Nanobody mutants against a holo-[acyl-carrier-protein] synthase

The target was the holo-[acyl-carrier-protein] synthase of an unclassified Oleiphilus.

Target sequence: MTVKGIGNDLVEIQRIARSLERYGERFAKRILSPNEFDSFLESNRPDNFLAKRFAVKEAVSKALGTGVSQGITWHDIELAHSVSGQPVAVLHQKAKLKMEEMGAETIHISLSDESGLVSAFAVLS

Starting nanobody, numbered sequentially along the chain: QVQLQESGGGLVQAGGSLRLSCAASGSINLGRETGWYRQAPGKQRELLASIRNYGSANYADSVKDRFTISRDNAKNTVYLQINSLKPEDTAVYYCNSEYRIGPGVRESYWGQGTQVTVSS

None of these binders was made or tested, and all structures and binding effects are computed predictions.

The first mutant changed Leu30 to Phe in the nanobody's CDR1, where the leucine had no steady contact with the target. When this mutation was modeled, the complex was essentially unaffected. The new ring only grazed target Asn44, probably too lightly to matter, and the starting design was retained.

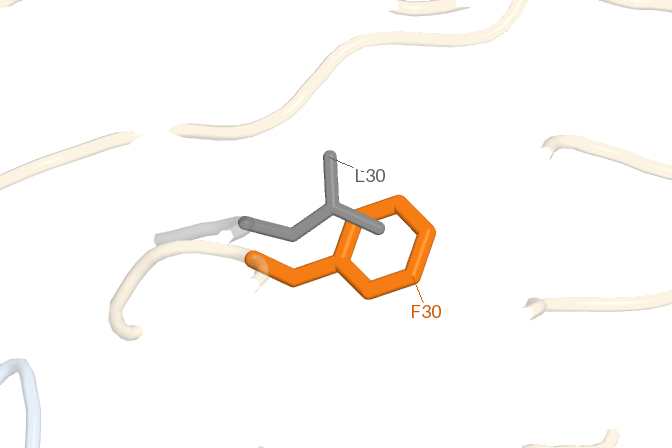
Leu30 to Phe, with the old side chain gray and the new one orange; target residues, blue in these close-ups, are too distant to appear here. Throughout, dashed lines are the polar contacts of just the one model drawn; the description keeps to bonds found in a majority of the models.

The second mutant combined Arg32 to Phe in CDR1 with Gly102 to Arg and Pro103 to Arg in CDR3. Arg32 had hydrogen-bonded to the backbone of target Leu41 and both packed and formed a salt bridge with target Glu42, while the other two positions had no steady contacts. The predicted effect was stronger binding, and this became the best design so far. Phe32 packed against Leu41 and Glu42, and the nanobody's Tyr54 gained contact with target Gly24 and a backbone-to-backbone hydrogen bond with target Glu25. Neither new arginine engaged the target. A ring covering nonpolar atoms may have been worth more than an exposed salt bridge, although the three mutations were not separated.

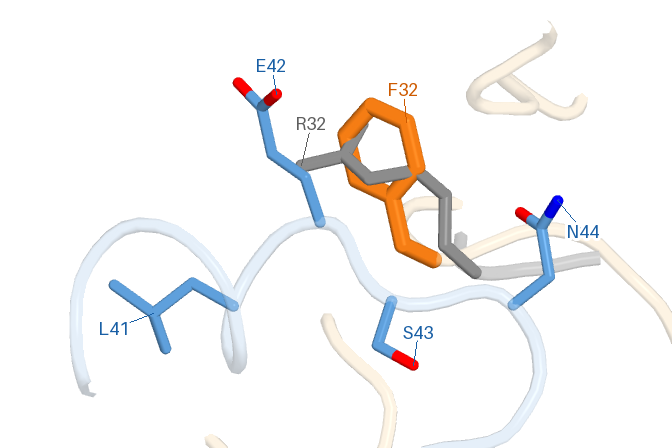
Arg32 to Phe beside target Leu41, Glu42, Ser43 and Asn44.

The next mutant carried Ile28 to Ser, Phe32 to Arg and Arg106 to Lys. In CDR1, Ile28 had no steady contact and Phe32 lay against target Leu41 and Glu42; in CDR3, Arg106 formed a salt bridge with that same glutamate. Predicted affinity was compromised, and the mutant was set aside. Ser28 stayed clear of the target, and Arg32 regained its hydrogen bond to the Leu41 backbone but no salt bridge. Lys106 scarcely reached Glu42, and Tyr54 lost touch with target Gly24. A looser hold around Glu42 was a plausible cause.

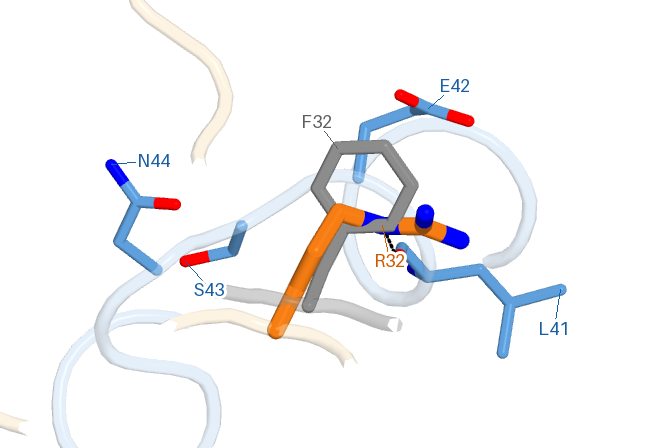
Phe32 to Arg beside target residues Leu41 through Asn44.

Arg102 to Gly was then tried alone, at a CDR3 position with no steady target contact. The computed effect on binding was neutral, so Arg102 stayed. The glycine made no contact either, and the nanobody's Arg100 stopped packing against target Glu42 at no evident cost. Arg102 had therefore probably contributed little to the earlier gain.

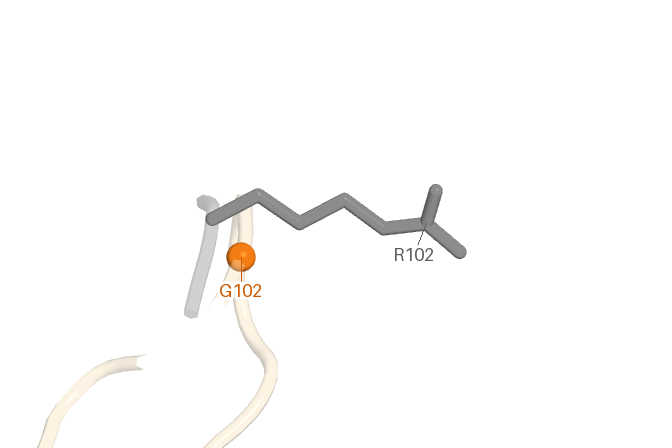
Arg102 to Gly, with no target residue near enough to be drawn.

Another mutant paired Asn53 to Phe in CDR2 with Arg103 to Pro in CDR3. Asn53 had rested on target Pro46, and Arg103 had no steady partner. In the model the complex was stabilized, and both mutations entered the best design so far. Phe53 packed against target Asn44 as well as Pro46, while Pro103 stayed out of contact. The nanobody's Arg52 gained packing with target Leu41, and Tyr54 gave up its backbone bond to target Glu25. Aromatic rings stack well on proline, which made Phe53 the likelier contributor, though an effect of Pro103 on loop shape could not be excluded.

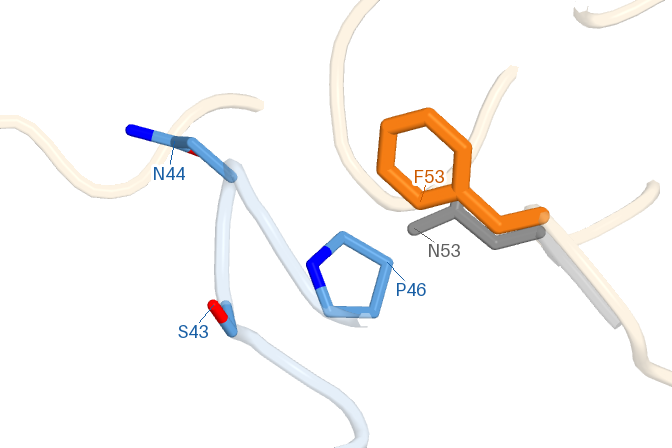
Asn53 to Phe beside target Ser43, Asn44 and Pro46.

Leu30 to Pro was next combined with Phe53 to Ile. Leu30 had no steady contact, whereas Phe53 spanned target Asn44 and Pro46. Binding was predicted to become much weaker, and neither mutation was kept. Ile53 reached only Pro46, and Pro30 made no contact. Tyr54 lost its hydrogen bond to target Asp47, and Arg106 its packing on target Glu42. The branched side chain may have been a poor substitute for a flat ring, and the proline may also have distorted CDR1.

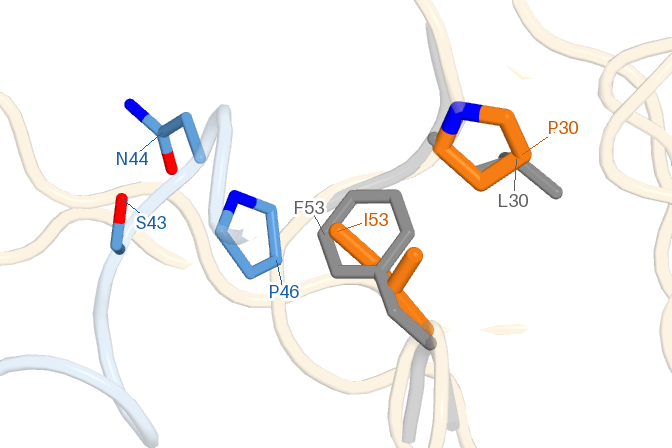
Phe53 to Ile and Leu30 to Pro, with target Ser43, Asn44 and Pro46.

The following mutant changed only Tyr54 to Pro. This CDR2 tyrosine had packed against target Leu20, Glu21, Pro46 and Asp47 and hydrogen-bonded to Asp47. Predicted affinity was severely compromised, and the tyrosine was retained. No reliable binding pose emerged, so new contacts could not be assigned. Proline lacks both the aromatic ring and the hydroxyl, and it also constrains the backbone.

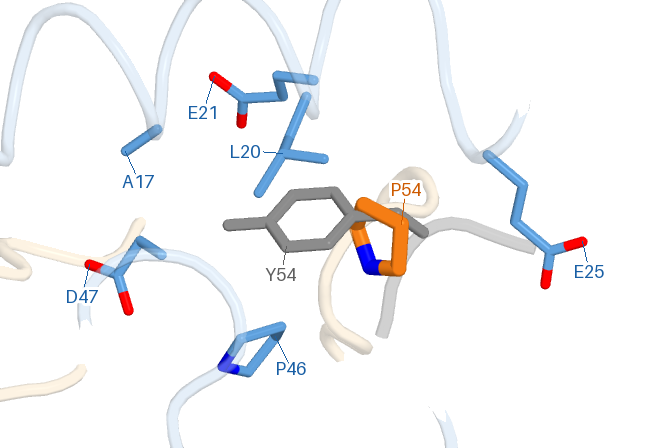
Tyr54 to Pro among target Ala17, Leu20, Glu21, Glu25, Pro46 and Asp47.

Tyr54 to Leu put an aliphatic side chain in place of the same ring, between target Leu20, Glu21, Pro46 and Asp47. This was computed to be highly unfavorable and was discarded. Again the nanobody could not be placed with confidence. Since leucine imposes no unusual backbone constraint, the site appeared to need more than hydrophobicity, probably the tyrosine's shape, its hydrogen bond, or both.

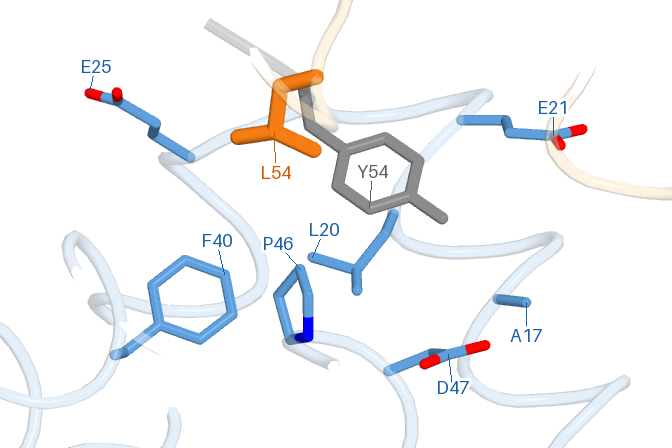
Tyr54 to Leu, with target residues including Leu20, Glu21, Phe40, Pro46 and Asp47.

A triple mutant carried Arg52 to Asn in CDR2 with Tyr99 to Arg and Arg100 to Glu in CDR3. Arg52 had formed a salt bridge with target Glu25 and packed on target Leu41. Tyr99 had brushed target Asn44, and Arg100 had lain against target Glu42 while its backbone hydrogen-bonded to Asn44. The modeled complex was greatly destabilized, and the mutations were dropped. Without a dependable pose, the cause could only be inferred: a salt-bridging arginine had been removed, and a negative charge introduced near Glu42.

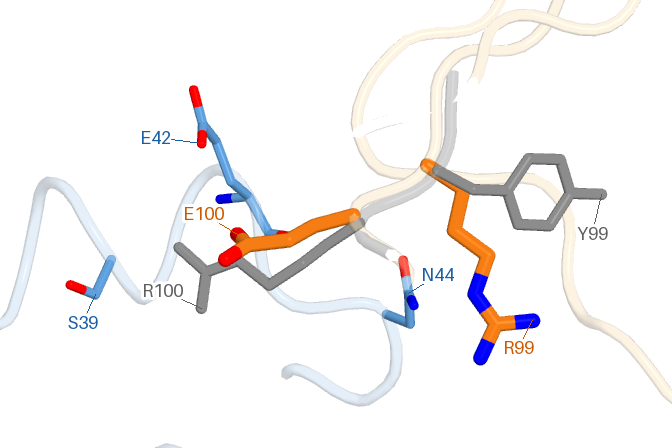
Arg100 to Glu and Tyr99 to Arg, laid onto the earlier design's pose near target Ser39, Glu42 and Asn44.

Phe32 to Arg and Phe53 to Asn together restored two starting residues. In the model used for comparison, Phe32 packed on target Glu42, and Phe53 on target Asn44 and Pro46. The expected result was weaker binding, so both phenylalanines stayed. Arg32 and Asn53 hydrogen-bonded to the backbones of target Leu41 and Asn44, respectively, and still touched Glu42 and Pro46, but Arg106 lost its packing on Glu42. At least one ring thus seemed more useful than its polar alternative, perhaps because exposed hydrogen bonds largely replace bonds already made to water.

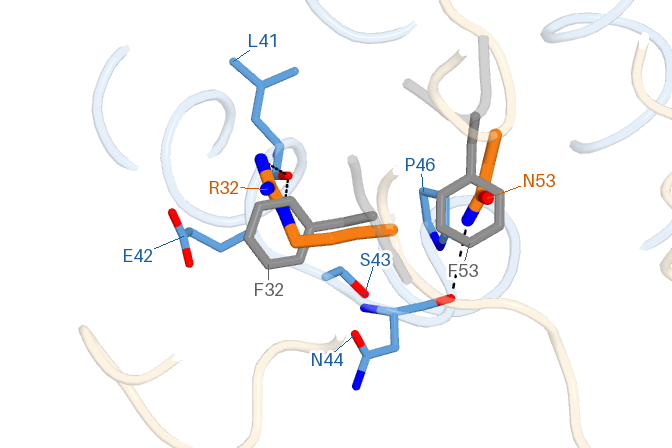
Phe32 to Arg and Phe53 to Asn along target Leu41, Glu42, Ser43, Asn44 and Pro46.

Phe53 to His and Tyr54 to Met altered the adjacent CDR2 rings, which between them covered target Leu20, Glu21, Asn44, Pro46 and Asp47. Computed affinity fell sharply, and the pair was not adopted. The model gave no trustworthy pose. Loss of the tyrosine could have sufficed, given the earlier mutants, so little was learned about histidine.

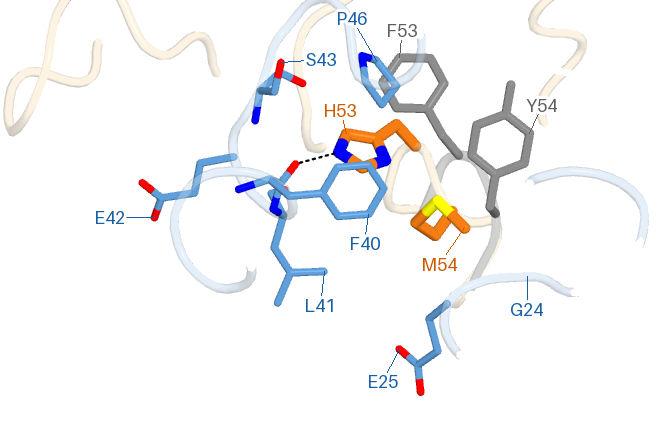
Tyr54 to Met and Phe53 to His, with target residues including Gly24, Glu25, Phe40, Leu41 and Pro46.

Tyr54 to Met was also paired with Arg106 to Asn. The tyrosine had packed from target Leu20 and Glu21 across to Pro46 and Asp47, and the arginine had packed and formed a salt bridge with target Glu42. The combination was predicted to be very unfavorable and was rejected. Its pose was likewise uncertain. Flexible methionine probably could not stand in for the ring, and neutral asparagine could form no salt bridge, but their separate costs were unknown.

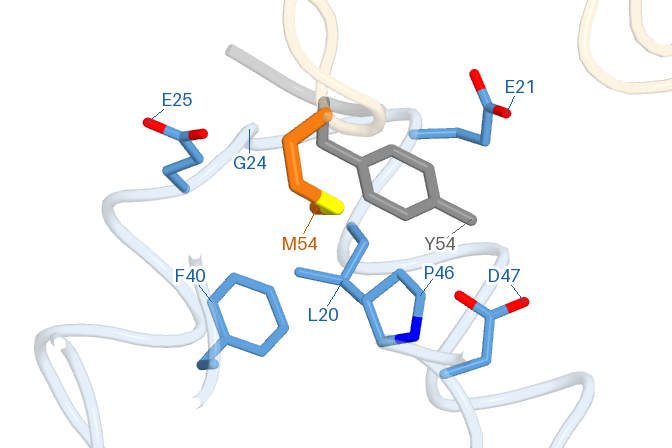
Tyr54 to Met, laid onto the earlier design's pose near target residues including Leu20, Glu21, Pro46 and Asp47.

Glu33 to Gln removed a negative charge from a CDR1 position with no steady target contact. When it was modeled, the complex was stabilized, and this mutant became the best design so far. Gln33 made no steady contact either, so the contacts did not explain the gain. Reduced repulsion from the acidic target surface was one possibility, and a subtle change within the nanobody another.

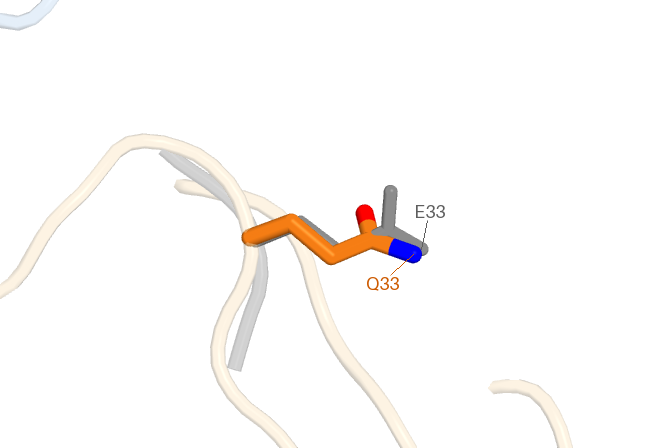
Glu33 to Gln, with no target residue close enough to be shown.

Phe53 to Leu was then joined with Arg106 to Lys. Phe53 had covered target Asn44 and Pro46, and Arg106 had packed and paired its charge with target Glu42. Binding was predicted to weaken, and both original residues were kept. Lys106 preserved both interactions with Glu42, but Leu53 touched only Pro46, and Tyr54 lost its hydrogen bond to target Asp47. The same losses had accompanied Ile53, suggesting that the ring at 53 also helped to position its neighbor.

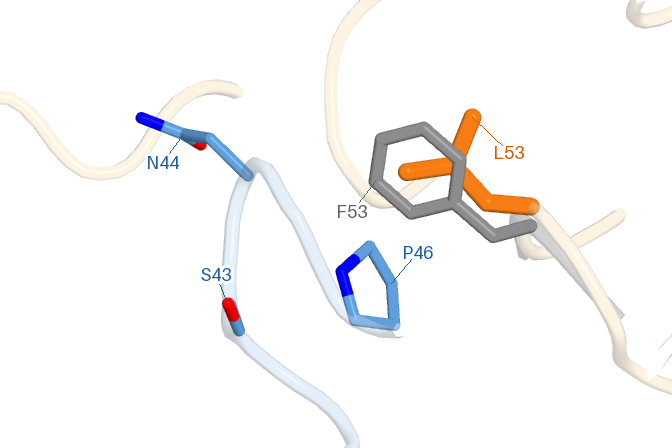
Phe53 to Leu beside target Ser43, Asn44 and Pro46.

A further mutant combined Phe32 to Leu, Arg100 to His and Arg106 to Ser. Phe32 had packed on target Leu41 and Glu42, the Arg100 backbone had bonded to target Asn44, and Arg106 had lain against Glu42 in a salt bridge. Predicted affinity was badly compromised, and the mutant was not carried forward. No convincing pose was found. Shrinking the side chains around Glu42 while removing positive charge probably left that region poorly held, though no single mutation could be blamed.

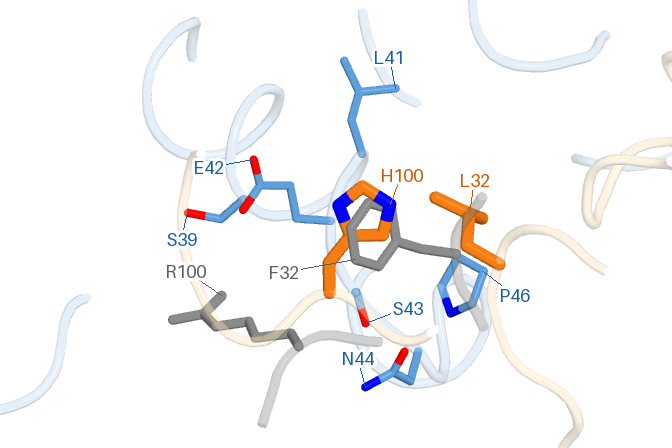
Phe32 to Leu and Arg100 to His near target Ser39, Leu41 through Asn44, and Pro46.

The best design overall differed from the start by Arg32 to Phe, Glu33 to Gln, Asn53 to Phe and Gly102 to Arg. It had a confidently modeled interface and was predicted to bind far better than the starting nanobody.

Final sequence: QVQLQESGGGLVQAGGSLRLSCAASGSINLGFQTGWYRQAPGKQRELLASIRFYGSANYADSVKDRFTISRDNAKNTVYLQINSLKPEDTAVYYCNSEYRIRPGVRESYWGQGTQVTVSS

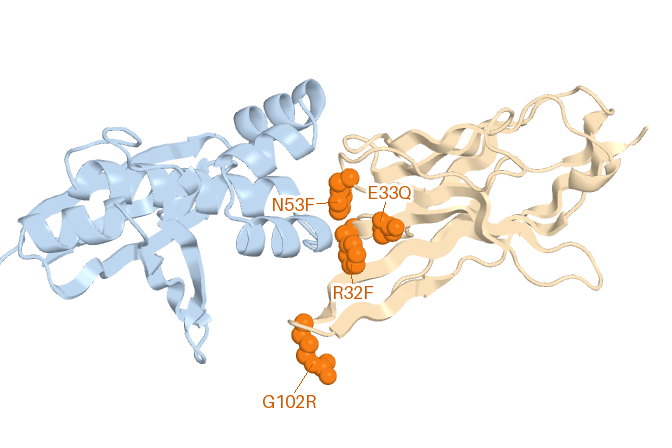
The final complex, with the target pale blue, the nanobody pale orange and the side chains that differ from the start as orange spheres.

For this target, the predictions favored aromatic packing flanked by positive charges. The clearest requirement was the binder's Tyr54, lying against target Leu20, Glu21, Pro46 and Asp47 and hydrogen-bonding to Asp47. Phenylalanine was favored at binder position 53, over target Asn44 and Pro46, and at 32, over target Leu41 and Glu42, although each was only varied alongside other mutations. The binder's Arg52 and Arg106 supplied salt bridges to target Glu25 and Glu42. Further hydrogen bonds ran from the backbones of binder Gly55 and Arg100 to target Glu25 and Asn44, and from framework Asn73 to target Glu21. Glutamine was preferred to glutamate at binder position 33, whereas Phe30 and Arg102 made little difference. The predictions argued against replacing Tyr54 and, less directly, against aliphatic residues at 53, removing the salt-bridging arginines, or placing an acidic side chain near target Glu42.